User: The target is an acyl carrier protein from Alphaproteobacteria: MTNKVEDIEREILDLLAKQLPEGTQVSAEMRIARDLGLDSVGIMDFVMDIEDRFDISIPLDLIAELETVADLCTAARDLLKGAR
My starting design is an antibody Fv: VH: DVQLQESGPSLVKPSQTLSLTCSVTGDSRTILFISWIRKFPGNRLEYMGYVLSEIYINYNPSLKSRISITRDTSKNQYYLDLNSVTTEDTATYYCANGGGRYWGQGTLVTVSA VL: DIVLTQSPATLSVTPGNSVSLSCRASQSVQGFLHWYQQKSHESPRLLIKFASELESGIPSRFSGSGSGTDFTLSINSVETEDFGMYFCQQVLKQPKTFGGGTKLEIK

Predicted structure:
């Protein structure tokens, strides 16, 4: 079936929207620390949702490198390719 | 818009503890992780470690027995302590956000008798 | 530790010409490599993240490519403000490590 790599941004944005109040517009340009309205626990829950959806592991050391949701999408895409 | 600035002594004697402060001003909400990086004479950069909140901390294994990175959220300040320094710890020390977009100016610390 | 070997150590160039800087990793870092510029008496400046993503505010004459162990930073039509040190950094494996740097200088 279709490789999840091509759909990653859309699916990550869908997961993010579930974490936020209804009607909140989400975009890949949002900054993880500033724009999501989540505390560090909420951010880690969001990352866990991504890990579960794509069956990947995103270590905390790598999360530290991410500024935007787009960065997270790139990281998830690269990790998924490396996992096969 | 965020600004980071390192402060602390510029001269430390061997065997003492080097203590530095990273002050965050401006939109501190853009900062989730603070990292410490140092640059030795000769342009070698070393990642020292990071802190997220007060809960998640990671150190370079080469420094693990000597390093402590902590945070005071009430002051928007982050701290680096490096114990038992030697002349090999002479370097310019930087704090940066996790993604590397924002860096302090750096502060040169010389370890000398 | 993952060793990043940058080459050449020094690269002399006349402004207006294009250059490529190499970073080679001792083992695969996938796409998890960043490029920094550092001029004398300044802090490092992030140029490229995740091998190929241009950081906001960085001129489009900078670009990055590569995956795995071999990475390239390209500067099209070098300008005088581009002279300085360039470092690669891998962020996949602990400890995070930097390359030894390439000095870009005027010919």
């Amino acid at each position: 079936m279709t490789n999840k790599v091509e759909d990653i941004e859309r699916e990550i944005l869908d997961l993010l929207a579930k974490q936020l109040p209804e009607g909140t517009q989400v975009s890949a340009e949002m900054r993880i620390a500033r724009d999501l309205g989540l505390d560090s626990v909420g951010i880690m829950d969001f990352v866990m949702d991504i890990e579960d959806r794509f069956d990947i592991s995103i270590p905390l050391d790598l999360i530290a490198e991410l500024e935007t949701v787009a960065d997270l999408c790139t990281a998830a895409r690269d990790l998924l390719k490396g996992a096969r | 818009d965020v600004q980071l600035q390192e402060s602390g002594p510029s001269l430390v004697k061997p065997s003492q503890t080097l203590s530095l402060t990273c002050s965050v001003t401006g939109d501190s909400r853009t900062i989730l992780f603070i990292s410490w990086i140092r640059k030795f004479p000769g342009n070698r950069l070393e990642y020292m470690g990071y802190v997220l909140s007060e809960i998640y901390i990671n150190y370079n294994p080469s420094l693990k027995s000597r390093i402590s990175i902590t945070r005071d959220t009430s002051k928007n300040q982050y701290y680096l302590d490096l114990n038992s320094v030697t002349t090999e710890d002479t370097a310019t020390y930087y704090c940066a956000n996790g993604g590397g977009r924002y860096w302090g100016q750096g502060t040169l610390v010389t370890v000398s008798a | 530790d993952i060793v990043l070997t940058q080459s050449p150590a020094t690269l002399s160039v006349t402004p207006g010409n294009s250059v490529s800087l190499s970073c080679r990793a001792s083992q695969s870092v996938q796409g998890f490599l960043h490029w920094y510029q550092q001029k004398s008496h300044e802090s490092p400046r992030l140029l490229i993240k995740f091998a190929s993503e241009l950081e906001s505010g960085i001129p489009s004459r900078f670009s990055g490519s590569g995956s795995g162990t071999d990475f390239t930073l390209s500067i099209n039509s070098v300008e005088t403000e581009d002279f300085g040190m360039y470092f690669c950094q891998q962020v996949l494996k602990q400890p995070k490590t930097f390359g030894g740097g390439t000095k870009l200088e005027i010919k």
How does it sit?

Expert: Every structure and binding effect here is computed rather than measured. Numbering runs sequentially along each chain.

The Fv covers a largely helical, acidic stretch of the target. VH Phe33 lies against Leu60, Ile63 and Ala64, and VL Phe32 and Phe50 cover a neighboring patch. Salt bridges join VH Asp27, VH Arg101, VL Lys49 and VL Lys96 to the target's Arg34, Glu67, Asp71 and Glu65, respectively. Each mutant is compared with the template, the best design so far.

User: What does VH Arg29→Asp do?

Expert: Predicted affinity falls. Arg29 sits near the target's like-charged Arg34, while Asp only grazes Ala33 and Arg34, forming no salt bridge. VH Asn58 gains a hydrogen bond to target Asp61, so the contacts leave the loss unexplained.

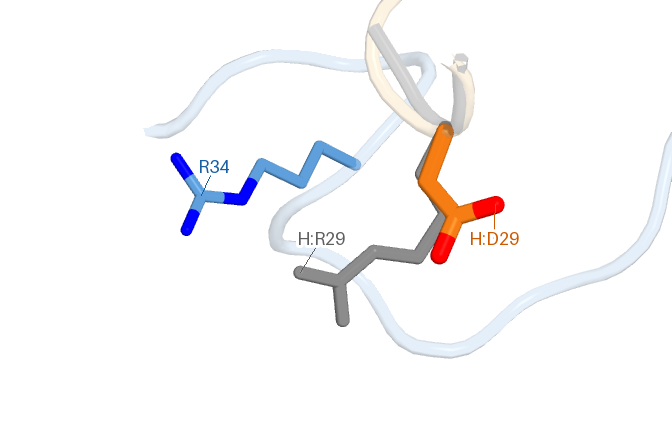
VH Arg29→Asp beside Arg34, with the old side chain gray, the new one orange and target residues blue. Each close-up shows one of several predicted models, with close polar atoms joined by dashes; the description keeps to bonds found in a majority of the models.

User: And VH Arg29→Lys with VL Phe32→Asp?

Expert: The pair is predicted to be severely damaging, and no reliable pose emerges. Lys keeps the charge near target Arg34, but Asp replaces a ring resting on the target's Leu62, Ala75, Asp78 and Leu79. Putting charge on that mostly nonpolar patch is the likelier problem, though neither change is isolated.

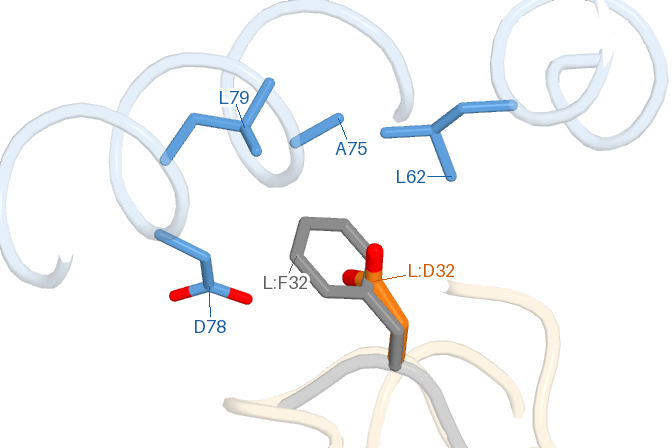
VL Phe32→Asp, overlaid on the template's pose, with target Leu62, Ala75, Asp78 and Leu79.

User: What about VH Leu32→Ala plus VL Lys96→Tyr?

Expert: This mutant is predicted to destabilize the complex, and it binds in a different pose. Ala loses Leu32's contact with target Ile43. Tyr gives up Lys96's Glu65 salt bridge and its hydrogen bond to the Asp61 backbone, instead touching target Leu60 and bonding to its backbone. Either loss could matter.

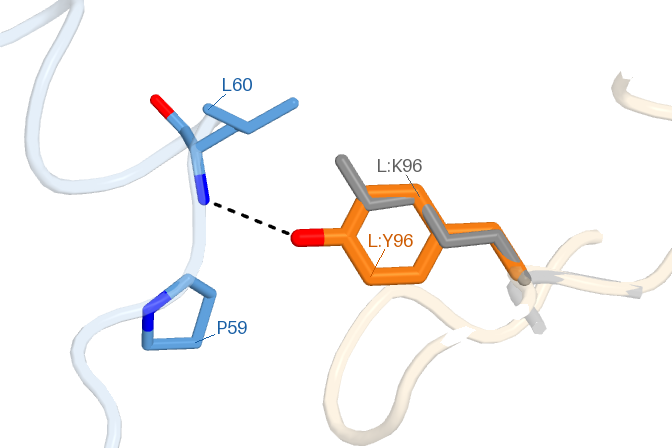
VL Lys96→Tyr near target Pro59 and Leu60, with the template overlaid on the new pose.

User: How does VL Gln30→Leu fare?

Expert: It lowers predicted affinity. Gln only brushes the target's Asp78, Leu79 and Gly82, whereas Leu settles against the latter two. The added nonpolar contact does not account for the decline.

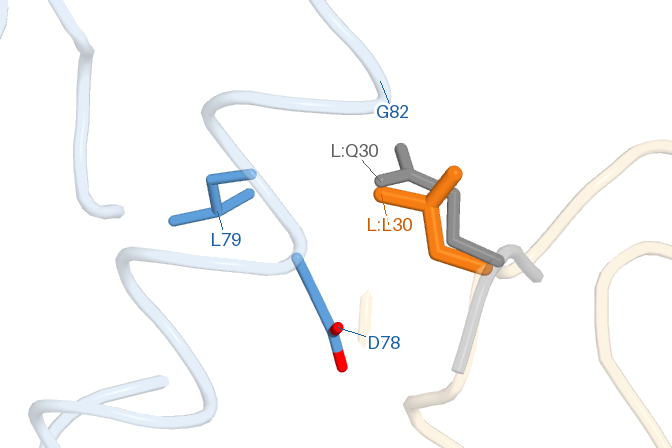
VL Gln30→Leu with target Asp78, Leu79 and Gly82.

User: VH Gly99→Glu?

Expert: Predicted affinity falls sharply, leaving no dependable pose. Gly99, in CDR-H3, makes a backbone-to-backbone hydrogen bond with target Ala64. Glu probably brings unwelcome bulk and negative charge near the target's Glu65 and Glu67.

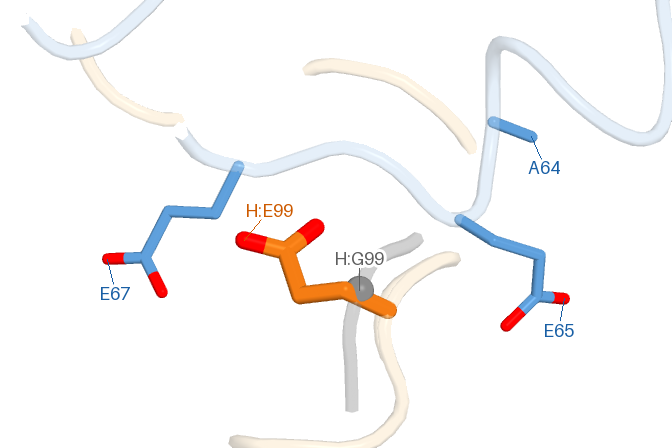
VH Gly99→Glu with target Ala64, Glu65 and Glu67.

User: Suppose VL Lys49→Tyr accompanies VL Lys96→His.

Expert: Together they are predicted to destabilize the complex greatly, and the mutant cannot be placed with confidence. Framework Lys49 pairs with target Asp71, and Lys96 with Glu65. Tyr and mostly neutral His would be poor substitutes in those salt bridges.

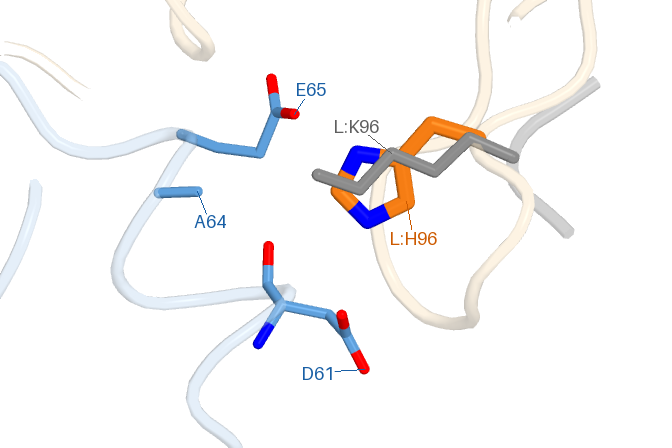
VL Lys96→His, overlaid on the template's pose, with target Asp61, Ala64 and Glu65.

User: What happens with VH Asp27→Ser?

Expert: This change alone is predicted to be highly damaging, with no trustworthy pose. Asp27 lies against target Arg34 and pairs with its charge. Neutral Ser cannot, which suggests that this salt bridge anchors CDR-H1.

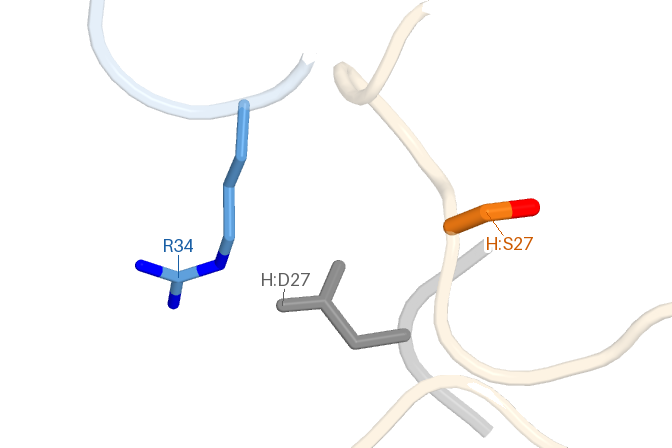
VH Asp27→Ser, overlaid on the template's pose, with target Arg34.

User: And VH Arg101→Leu?

Expert: Predicted affinity falls. Leu still touches target Glu67 but loses Arg101's salt bridge to it. VH Asn97 gains a hydrogen bond to Glu67, and the like-charge encounters of VH Arg29 with Arg34 and VL Glu55 with Glu67 disappear. Apparently that does not repay the lost charge pair.

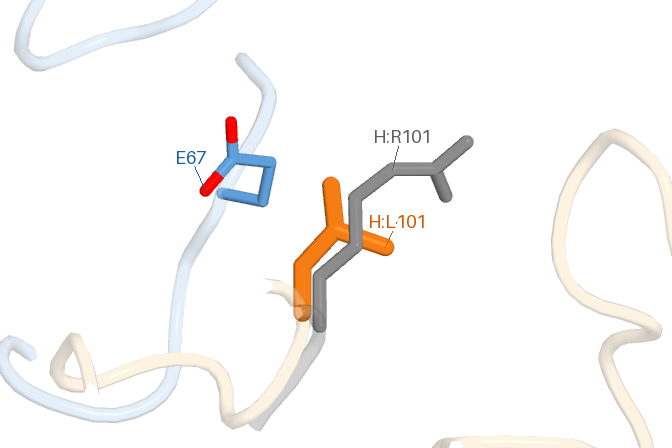
VH Arg101→Leu with target Glu67.

User: What does VH Asn58→Tyr bring?

Expert: It is predicted to be damaging. Asn skims target Asp61, while Tyr finds no lasting contact and the pose shifts. VH Leu32, Leu52 and Tyr56 gain contacts with the target's Ile63, Met44 and Asp45, respectively. However, VH Asp27 and Thr30 lose close contact with Arg34, and VH Phe33 with Ile63, seemingly a poor exchange.

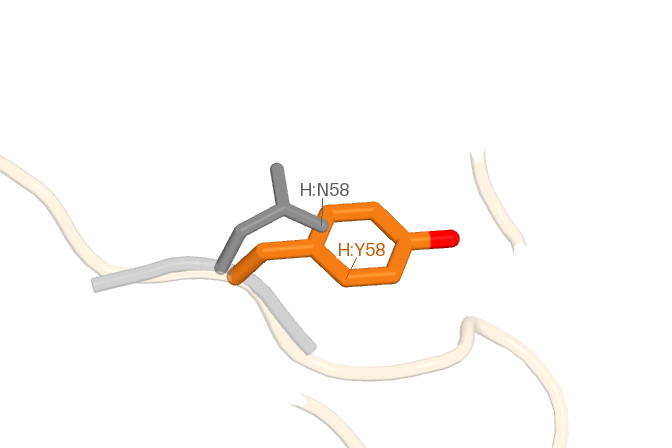
VH Asn58→Tyr, with the template overlaid on the new pose and no target residue close enough to draw.

User: How about VL Glu53→Lys with VL Lys96→His?

Expert: The combination is predicted to destabilize the complex. Lys53 removes Glu53's like-charge encounter with target Asp71, but loses its hydrogen bond to Thr74 and finds no steady partner. His96 only grazes target Asp61, without the Glu65 salt bridge. The pose shifts, bringing VH Leu52 onto target Val41 and Met44 while loosening CDR-H1's hold on Arg34. The blame cannot be divided between the changes.

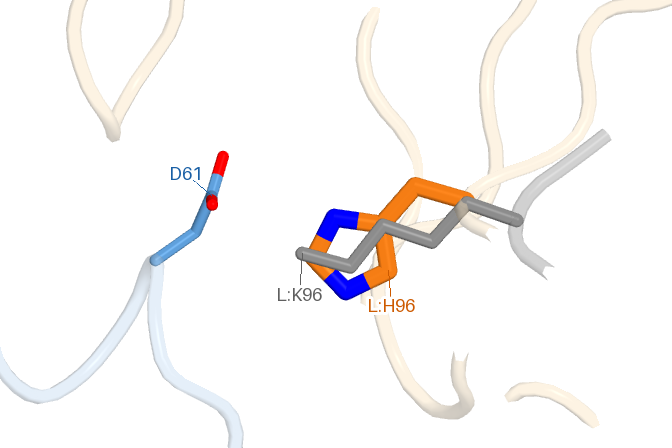
VL Lys96→His near target Asp61, with the template overlaid on the new pose.

User: VH Gly99→Asp?

Expert: A steep fall in affinity is predicted, and the pose is unresolved. Although shorter than Glu, Asp still puts a carboxylate where Gly bonds to target Ala64. Repulsion from the target's nearby glutamates would fit both results.

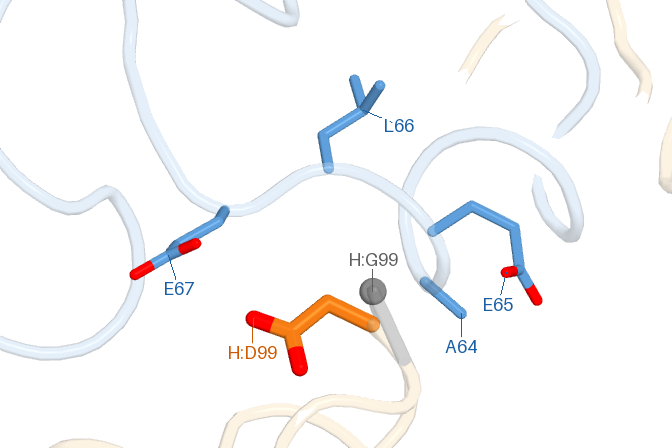
VH Gly99→Asp with target Ala64, Glu65, Leu66 and Glu67.

User: What about VH Leu32→Ile and VL Gly31→Leu?

Expert: They are predicted to be very damaging, yielding no credible pose. Leu32 touches target Ile43, and Gly31 just reaches target Asp78. Ile's branching or the bulk replacing Gly might disturb the CDR1 loops, but the contacts cannot say which.

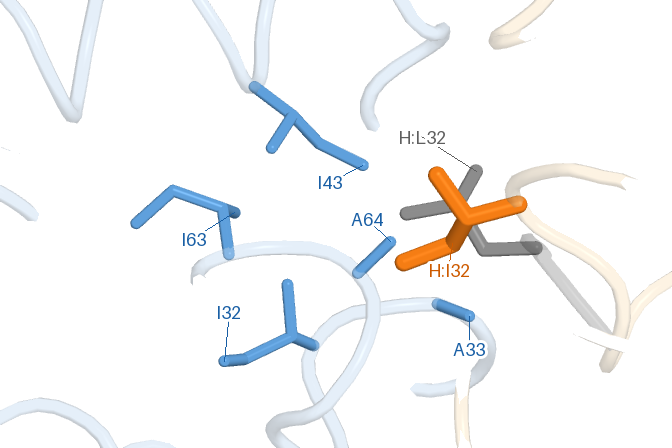
VH Leu32→Ile with target Ile32, Ala33, Ile43, Ile63 and Ala64.

User: And VH Leu52→Ile with VL Phe50→Val?

Expert: Predicted affinity falls a long way, and placement becomes uncertain. Leu52 rests against target Ser40, while Phe50 spans the target's Leu66, Asp71 and Thr74. Val probably cannot cover the same surface, although Ile may share the blame.

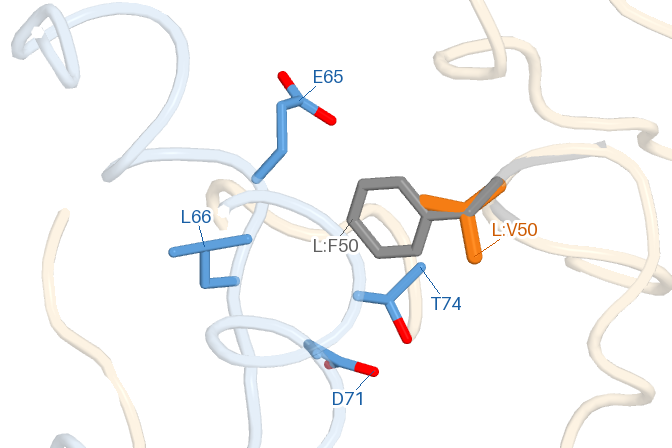
VL Phe50→Val, overlaid on the template's pose, with target Glu65, Leu66, Asp71 and Thr74.

User: VH Gly99→Ser?

Expert: Predicted affinity rises, and this mutant becomes the template. Ser keeps the backbone bond to target Ala64 and also touches and hydrogen-bonds to Glu67, which gains a bond from VH Asn97 too. VL Glu55's like-charge encounter with Glu67 disappears, though VH Asp27 sits less snugly against Arg34. A small, neutral hydroxyl seems to suit a spot that rejects both acids.

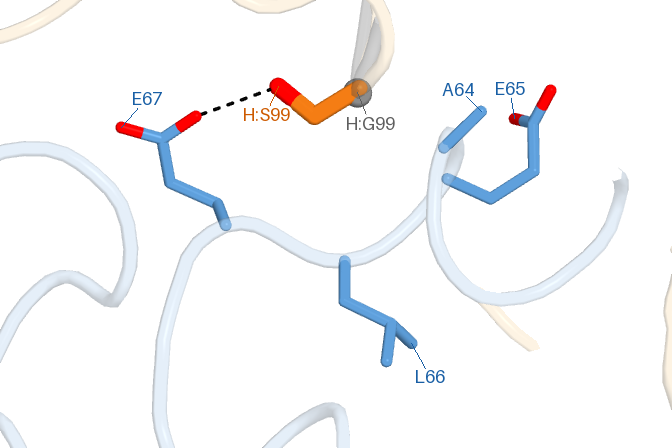
VH Gly99→Ser with target Ala64, Glu65, Leu66 and Glu67.

User: What about VH Thr30→Ser with VH Ser53→Asp?

Expert: The pair is predicted to be advantageous and is carried forward alongside Ser99. Thr30 rests against target Arg34, whereas Ser only brushes Arg31, Ala33 and Arg34. Asp53 turns a glancing contact with target Ser40 into a hydrogen bond. VH Asp27 regains close contact with Arg34, while VL Glu53 moves away from both Asp71 and Thr74. The new bond may help, but neither change can claim the gain alone.

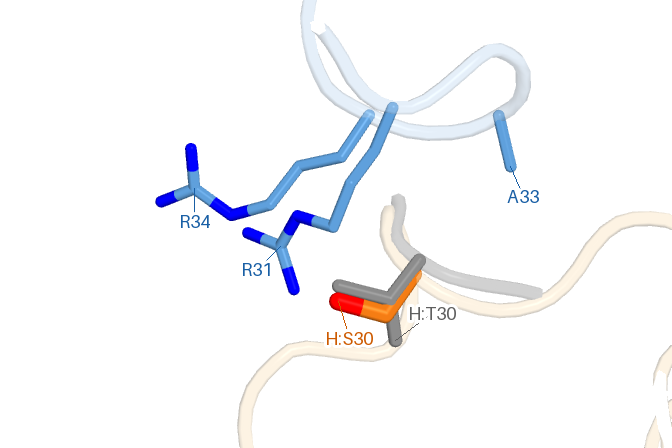
VH Thr30→Ser with target Arg31, Ala33 and Arg34.

User: Which design is best overall?

Expert: The one carrying VH Thr30→Ser, Ser53→Asp and Gly99→Ser, with VL unchanged. Its modelled interface is confident and its predicted affinity is far above the start's: VH: DVQLQESGPSLVKPSQTLSLTCSVTGDSRSILFISWIRKFPGNRLEYMGYVLDEIYINYNPSLKSRISITRDTSKNQYYLDLNSVTTEDTATYYCANGSGRYWGQGTLVTVSA VL: DIVLTQSPATLSVTPGNSVSLSCRASQSVQGFLHWYQQKSHESPRLLIKFASELESGIPSRFSGSGSGTDFTLSINSVETEDFGMYFCQQVLKQPKTFGGGTKLEIK

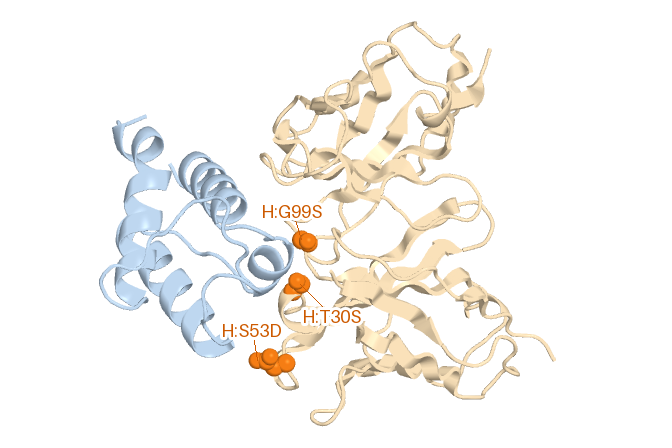
The final complex, with the target pale blue, the binder pale orange and changed side chains as orange spheres.

User: What does this target want from a binder?

Expert: The predictions favor matched charges: Asp at VH 27 for target Arg34 and Arg at VH 101 for Glu67. Lys at VL 49 and 96, facing Asp71 and Glu65, also looks worth keeping, though that evidence comes from paired changes.

Aromatic rings cover the nonpolar surface in the best model: VH Phe33, Tyr50 and Tyr56 around target Leu60, VL Phe32 at Leu62 and Leu79, and VL Phe50 at Leu66. Small polar side chains add hydrogen bonds, from VH Ser99 to Glu67 and, less certainly helpful, from VH Asp53 to Ser40.

The predictions argue against acids at VH 99 or 29, Tyr at VH 58, Leu at VL 30, removing salt bridges and, more tentatively, shrinking the VL phenylalanines.